# Side-chain substitutions in a minibinder against an M16 metallopeptidase

The target is an M16 family metallopeptidase from Bacillales.

Target sequence: MVPQFYPGIEQRVKPTEQAHFCLSLPGLAIHDPHIYDLTLLNSIVGGSMSSRLFQDIREEHGLAYSVYSYHLAYEDFGTFGIYAGTGLNQTNRVYELILNILRDVRENGVTKKELNKAKEQLKGSFTLSMESTTNRMSRLGKNELMLGKHPSLDEVVEKIDSIQLDDVVQLAERLFSGPLSFALISPHDDVPEAFRSDPNV

Starting binder: MSRRELLKAIIERYYRAFGPDFTPFDIIDFVGFYLGPGYTNPGDPSPEDLREWIEELRELLEEVENPRIRELIRRAIEILERRIRR

Backbone model:
């Protein structure tokens, strides 16, 4: 069953010093065969300090205090999200920059350099996570449960290494299309005008 | 192998693969994965996280010999220090 995503808006007026907003898009369920493709795409888009969102919006334009992407994967559906914390008058501009990045990835893809970097980061993260019981395995959690429940490092590495540029590009073309869900916390109505007029990637 | 030795090995391997395209932000990403809450990092570390990452990078400088990697580590530290000041 293909997950369905319905656009929407949720806004809460609160006396904050920043506007906080999230964009939500469809993602992948936890067992989807392309789940690692999405993890790599997320890393390239906004899941790292070298990502496009961070570099363009935080480093180049200085328009957000915080900006990143994430994906959540559950048994039967998933989401891809983008968070931004901005100045109160900057939500529309930051929103438009985010959309420009999503559209650029959808239309022009990612580079081999970006993909290879994301692969090395993900493999390194798994390697570091698996080295140590200080990886916050539950204090009284059974070592057997951790070791027996996770794929081996070699299996993860092989799956990551097998991902081709086209796999990631095709995923971006599929996921970065269509309507968005938007959530905002701000002292004012700071919903981006661009979202109200066209709530689509 | 200690976590620092592994981080060093990963950074040195990646530098060999990408040379001039390897940036201080790549180093920050690796140390964030190393010290973060797991294998993913949402990219919004606290000031306390940033201080811990800086200290790890300072210790890594004692072990890295390649002068270009050392320079990238120093620049990564400067970036993190500016971020603490907001």

All structures and outcomes here are computed predictions of the interface and its quality, untested by experiment.

## F25L and D44E

Binder Phe25, in helix 2, lies against target Met49, Ser50, Phe54, Gln55 and Glu59, while the binder's loop residue Asp44 hydrogen-bonds to target Ser66. With leucine and glutamate in their places, the variant ranks about level with the starting design, which remains the current lead.

The binder shifts, Leu25 only grazes target Gln55, and Glu44 forms a salt bridge with target Arg58. The new charge pair may offset the lost aromatic packing.

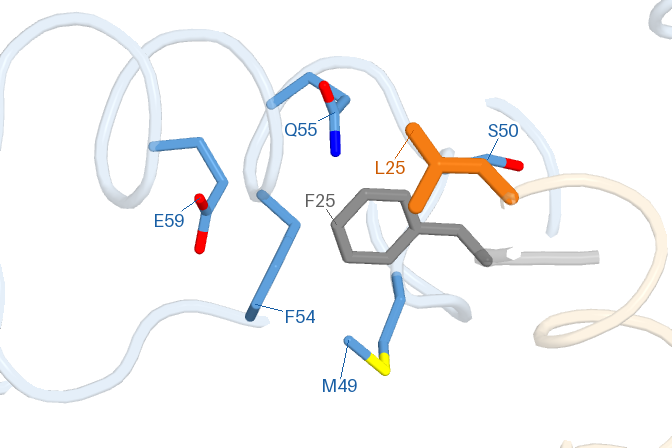
F25L beside target Met49, Phe54 and Gln55, with the old side chain gray, the new one orange and target residues blue. Each close-up shows one of several predicted models, with close polar atoms joined by dashes; the text counts only contacts that most of the models share.

## T40E

Thr40, in a binder loop, has no stable partner on the target. When it becomes glutamate, predicted affinity rises, and the variant becomes the current lead.

Glu40 makes only glancing contact with target Lys142, so a loose electrostatic attraction may be responsible. The binder also moves, and its Asp26 replaces its Asp21 in a salt bridge with target Lys113.

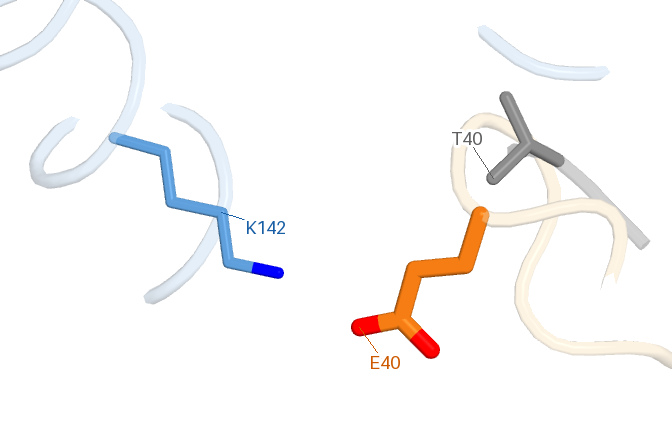
T40E with target Lys142.

## F25Q and D44N

Amide side chains replace binder Phe25, on the target patch around Met49 and Phe54, and binder Asp44, the partner of target Ser66. The variant ranks far worse than the current lead.

No reliable binding arrangement emerges, so contacts cannot explain the result. Polar glutamine plausibly suits this partly hydrophobic patch less than phenylalanine or leucine does, although the substitutions are not tested separately.

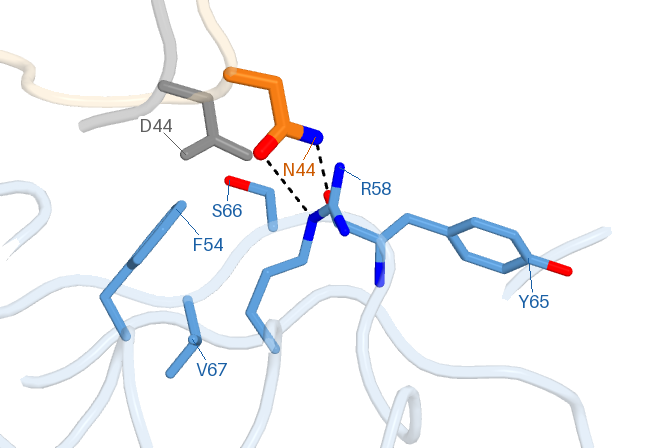
D44N with target Arg58, Tyr65 and Ser66.

## R13L and D29S

Binder Arg13, in helix 1, forms a salt bridge with target Glu120. Binder Asp29, in helix 2, pairs with target Lys117 and hydrogen-bonds to the target's Ser48–Ser50 loop, including its backbone. Substituting leucine and serine, respectively, has a strongly negative predicted effect.

The binder cannot be placed with confidence. Leucine cannot form a salt bridge, and serine is probably too short to replace the carboxylate's hydrogen bonds, but either loss could dominate.

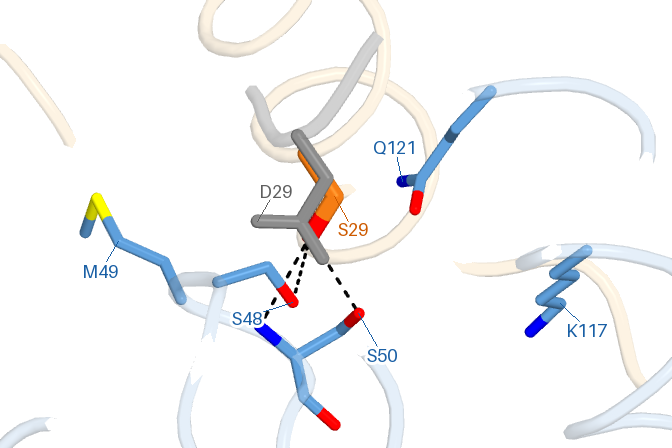
D29S with target Ser48, Met49, Ser50 and Lys117.

## F25Y and R83L

Binder Phe25 gains a hydroxyl beside target Glu59. Leucine replaces binder Arg83, in helix 4, which touches target Met49 and sits near the similarly charged target Arg58. Predicted affinity is higher, and both substitutions are carried forward.

Tyr25 keeps most of the ring's packing and hydrogen-bonds to target Glu59, which also gains a salt bridge from binder Arg82. Leu83 settles against target Met49 and Phe54. The added polar bonds, hydrophobic packing and relief of repulsion may all contribute.

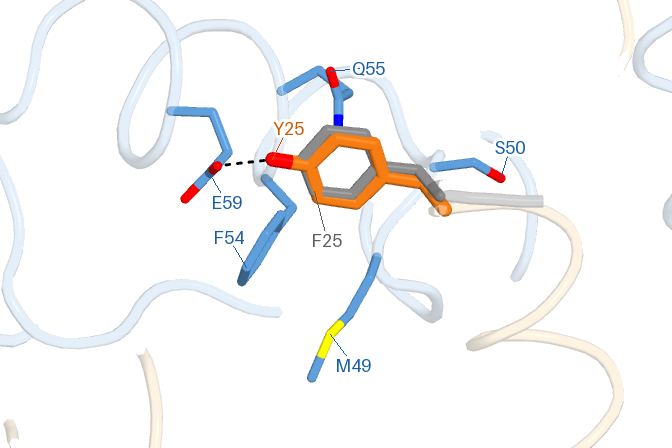
F25Y with target Met49, Gln55 and Glu59.

## D29Y

Tyrosine replaces binder Asp29, which hydrogen-bonds to target Ser50 and to the backbone of Met49 and Ser50. Predicted affinity falls sharply.

In a shifted complex, Tyr29 touches target Ser48 and Gln121 and hydrogen-bonds to Ser125, but its bonds to the loop are gone. This single substitution suggests that the loop favors a compact carboxylate, well suited to accepting hydrogen bonds from backbone amides.

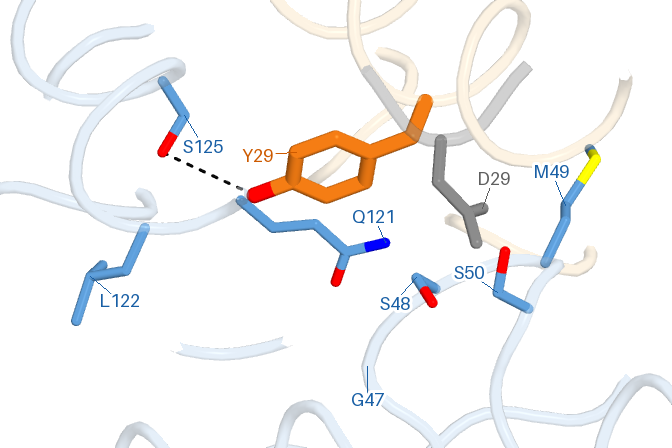
D29Y with target Ser48, Met49, Ser50, Gln121 and Ser125.

## Y39Q and N41S

In the binder loop after helix 2, Tyr39 rests on target Leu122, Ser125 and Phe126, while Asn41 contacts target Tyr70 and the His71 backbone. Changing them to glutamine and serine leaves predicted affinity about the same, and the current lead stands.

Gln39 only brushes target Ser125 and Ser129, and Ser41 hydrogen-bonds to the backbone of target Gly47. New contacts with target Lys117 may help compensate for the missing ring.

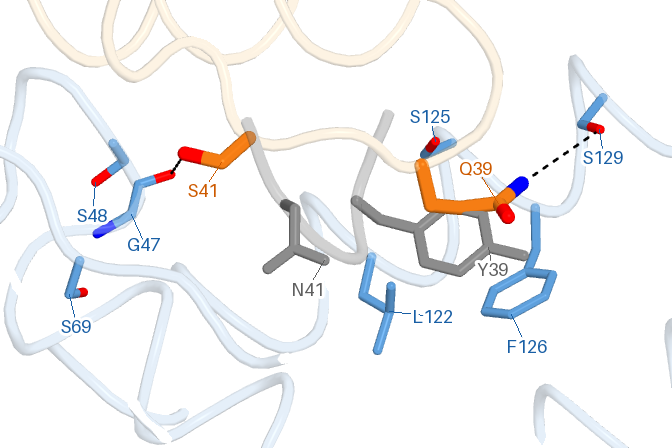
Y39Q and N41S with target Gly47, Leu122, Ser125 and Phe126.

## G38F, Y39H and L50V

This variant alters the binder's Gly38, a loop residue without lasting target contact, Tyr39, which lies on target Leu122, Ser125 and Phe126, and Leu50 in helix 3, which grazes target Met49. It ranks worse.

Phe38 reaches target Met49, His39 skims target Ser125, and Val50 loses contact. Binder Leu83 also leaves target Phe54. Since Tyr39 has already proved replaceable, crowding by Phe38 or looser packing around Val50 is a plausible cause, though neither is isolated.

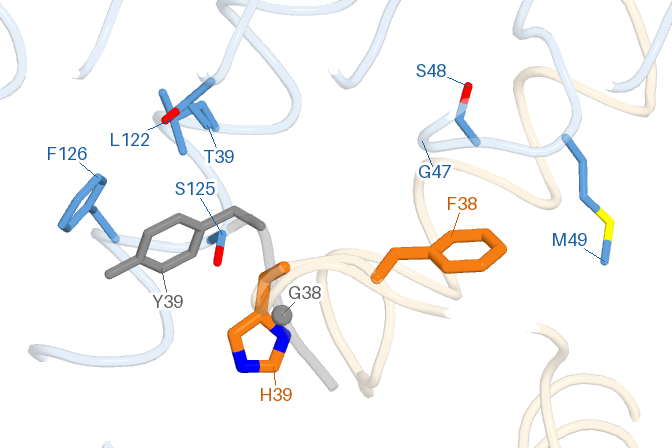
Y39H and G38F with target Met49, Leu122, Ser125 and Phe126.

## L35Q and Y39Q

Glutamine replaces both binder Leu35, a helix 2 residue with no regular target partner, and binder Tyr39, on the target helix bearing Leu122 and Phe126. The predicted effect is roughly neutral, and neither is kept.

The binder repositions, and Gln35 hydrogen-bonds to target Asn42 and the His71 backbone while Gln39 disengages. New polar bonds appear to balance lost packing.

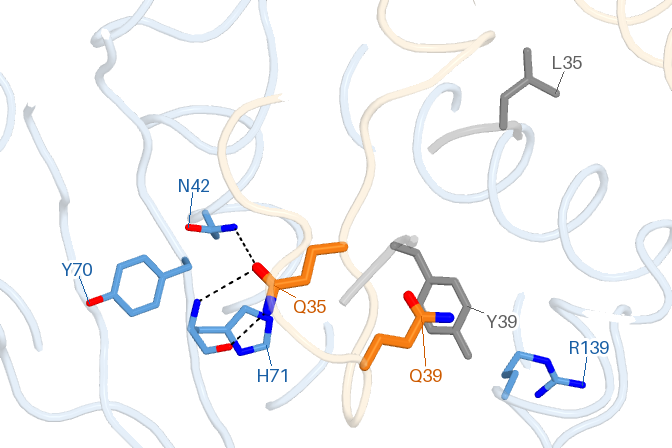
L35Q and Y39Q with target Asn42, Tyr70 and His71, the old binder overlaid on the new pose.

## R13M, Y14I and P37T

In binder helix 1, Arg13 pairs with target Glu120, and Tyr14 lies against target Lys117 and Glu120 while bonding to the Asn116 backbone. The binder's loop residue Pro37 makes no sustained contact. With methionine, isoleucine and threonine at these positions, predicted affinity is lower.

The binder shifts, leaving Ile14 against target Glu120 and Met13 scarcely touching it. Loss of the salt bridge is a reasonable explanation, but the other substitutions may share responsibility.

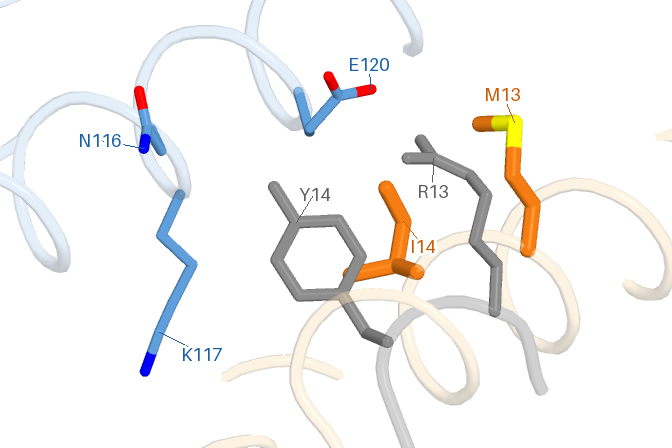
Y14I and R13M with target Asn116, Lys117 and Glu120.

## L6R and R86T

Arginine replaces binder Leu6, in helix 1, which contacts target Thr127 and Leu128. Threonine replaces the binder's terminal Arg86, which touches target Tyr65 and lies near target Arg58. The variant ranks better and becomes the current lead.

Arg6 forms a salt bridge with target Glu131, and Thr86 hydrogen-bonds to target Arg58. Better charge matching is the likely reason, with an attraction added at one site and a repulsion removed at the other.

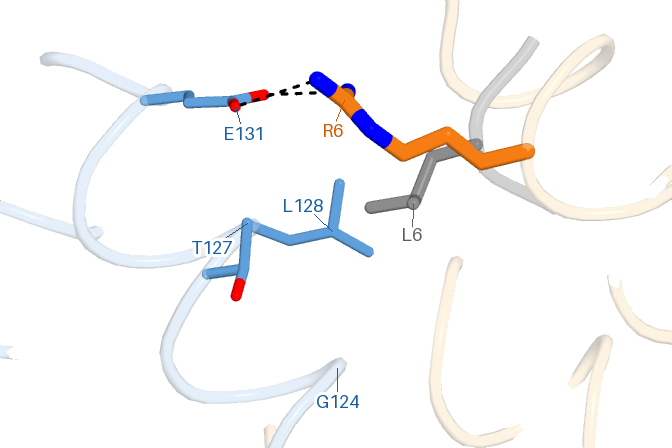
L6R with target Thr127, Leu128 and Glu131.

## Y14M and D26Q

Binder Tyr14, which contacts target Asn116, Lys117 and Glu120, becomes methionine. Binder Asp26 in helix 2, salt-bridged to target Lys113 and Lys117, becomes glutamine. The predicted effect is negative.

After a shift of the binder, Met14 touches only target Glu120, and Gln26 makes a backbone hydrogen bond with target Ser50. Removing the negative charge beside the lysines probably costs something, though its share cannot be separated from that of Y14M.

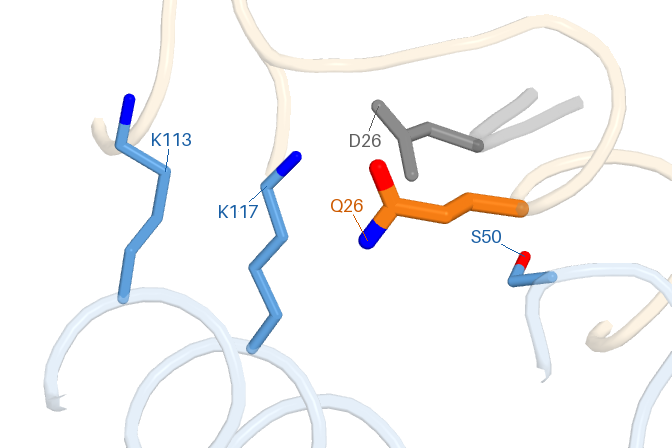
D26Q with target Ser50, Lys113 and Lys117.

## R3L, Y14N and F33L

In binder helix 1, Arg3 grazes target Leu128, and Tyr14 contacts target Asn116, Lys117 and Glu120. In helix 2, Phe33 leans on target Gln121. With leucine, asparagine and leucine in their places, predicted affinity rises, and all three pass into the current lead.

Leu3 remains peripheral, Asn14 touches target Glu120, and Leu33 fits against target Gly124 and Ser125. Binder Asp21 and Asp26 gain hydrogen bonds to target Lys117 and Ser50, respectively. Smaller side chains may let the helices seat better, but no single substitution can be credited.

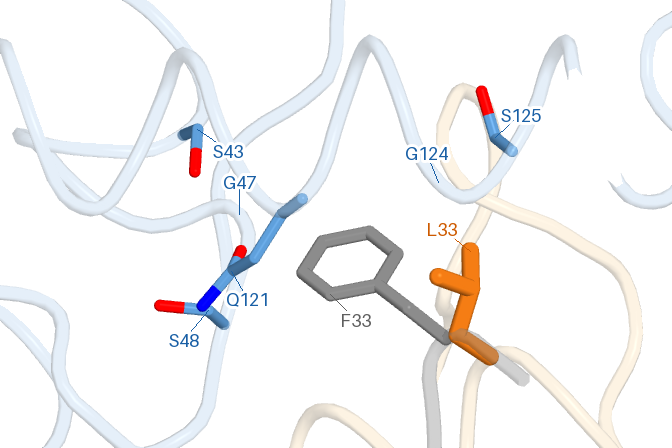
F33L with target Gln121, Gly124 and Ser125.

## Y39R, G43A and D44A

Binder Tyr39 now contacts target Thr39, Gln121, Leu122 and Ser125 and hydrogen-bonds to Ser43. Further along the binder loop, Gly43 brushes target Tyr68, while Asp44 touches that ring and bonds to target Ser66. With arginine at 39 and alanines at 43 and 44, the variant ranks about the same and is not adopted.

Arg39 finds no stable partner, Ala43 meets target Ser48, and Ala44 stays against target Tyr68. The lost loop contacts seem to contribute little overall.

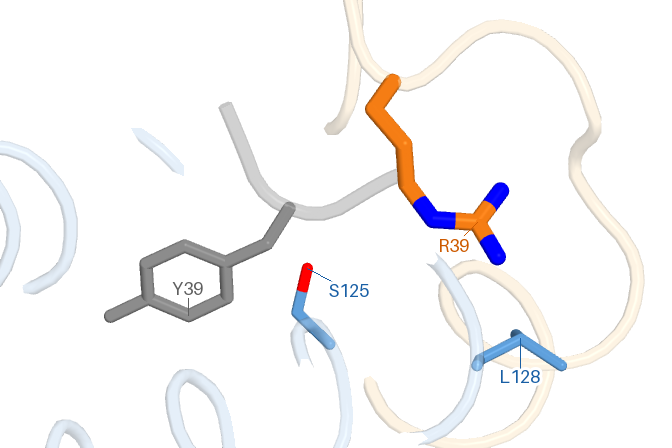
Y39R with target Ser125 and Leu128, the old binder overlaid on the new pose.

## G43A and D44A

Here binder Tyr39 stays, and alanines replace only Gly43 and Asp44, beside target Tyr68 and Ser66. Predicted affinity is essentially unchanged, so the current lead stands.

Although the binder shifts, the alanines again contact target Ser48 and Tyr68. The charge at binder position 44 thus looks dispensable, which points toward F25Q as the likelier cause of the earlier drop with D44N.

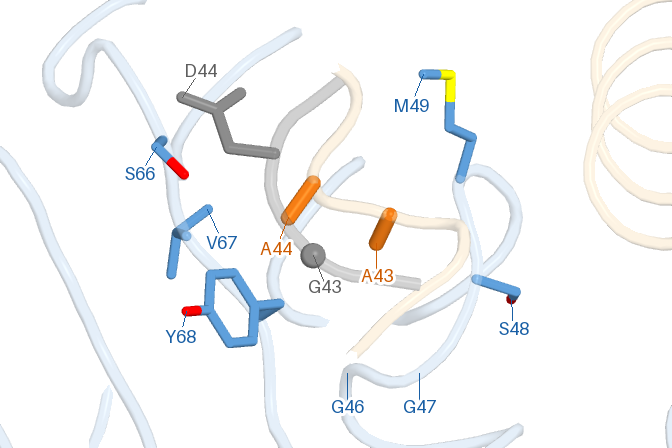
D44A and G43A with target Ser48, Ser66 and Tyr68.

## The final design and the target's preferences

The best design carries R3L, L6R, Y14N, F25Y, F33L, T40E, R83L and R86T. It ranks far better than the start, and its interface is predicted with confidence.

Final binder: MSLRERLKAIIERNYRAFGPDFTPYDIIDFVGLYLGPGYENPGDPSPEDLREWIEELRELLEEVENPRIRELIRRAIEILERLIRT

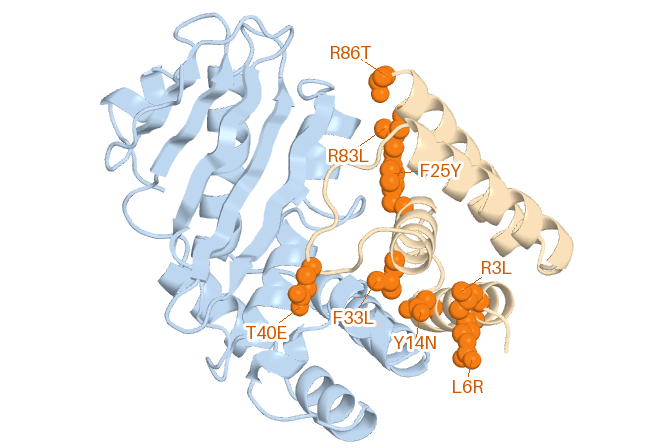
The final complex, with the target pale blue, the binder pale orange and side chains that differ from the start as orange spheres.

The predictions favor an interface centered on binder helix 2. Its Asp29, the most directly supported requirement, hydrogen-bonds to the target's Met49–Ser50 backbone. An aromatic residue at binder position 25 and leucine at 83 cover target Met49 and Phe54, with tyrosine at 25 also bonding to Glu59. Leucine at 33 suits the target helix at Gly124 and Ser125.

Around this center, the predictions favor complementary charges: binder Arg6, Arg13 and Arg82 opposite target Glu131, Glu120 and Glu59, and binder Asp26 and Glu40 near target Lys117 and Lys142. Most of these preferences are inferred from contacts or combined substitutions. Binder loop positions 39, 41, 43 and 44 are more permissive.

The predictions argue most clearly against a bulky replacement for binder Asp29. More tentatively, they disfavor glutamine at 25, a large ring at 38, neutral residues at 13 and 26, and positive charges at 83 and 86 beside target Arg58.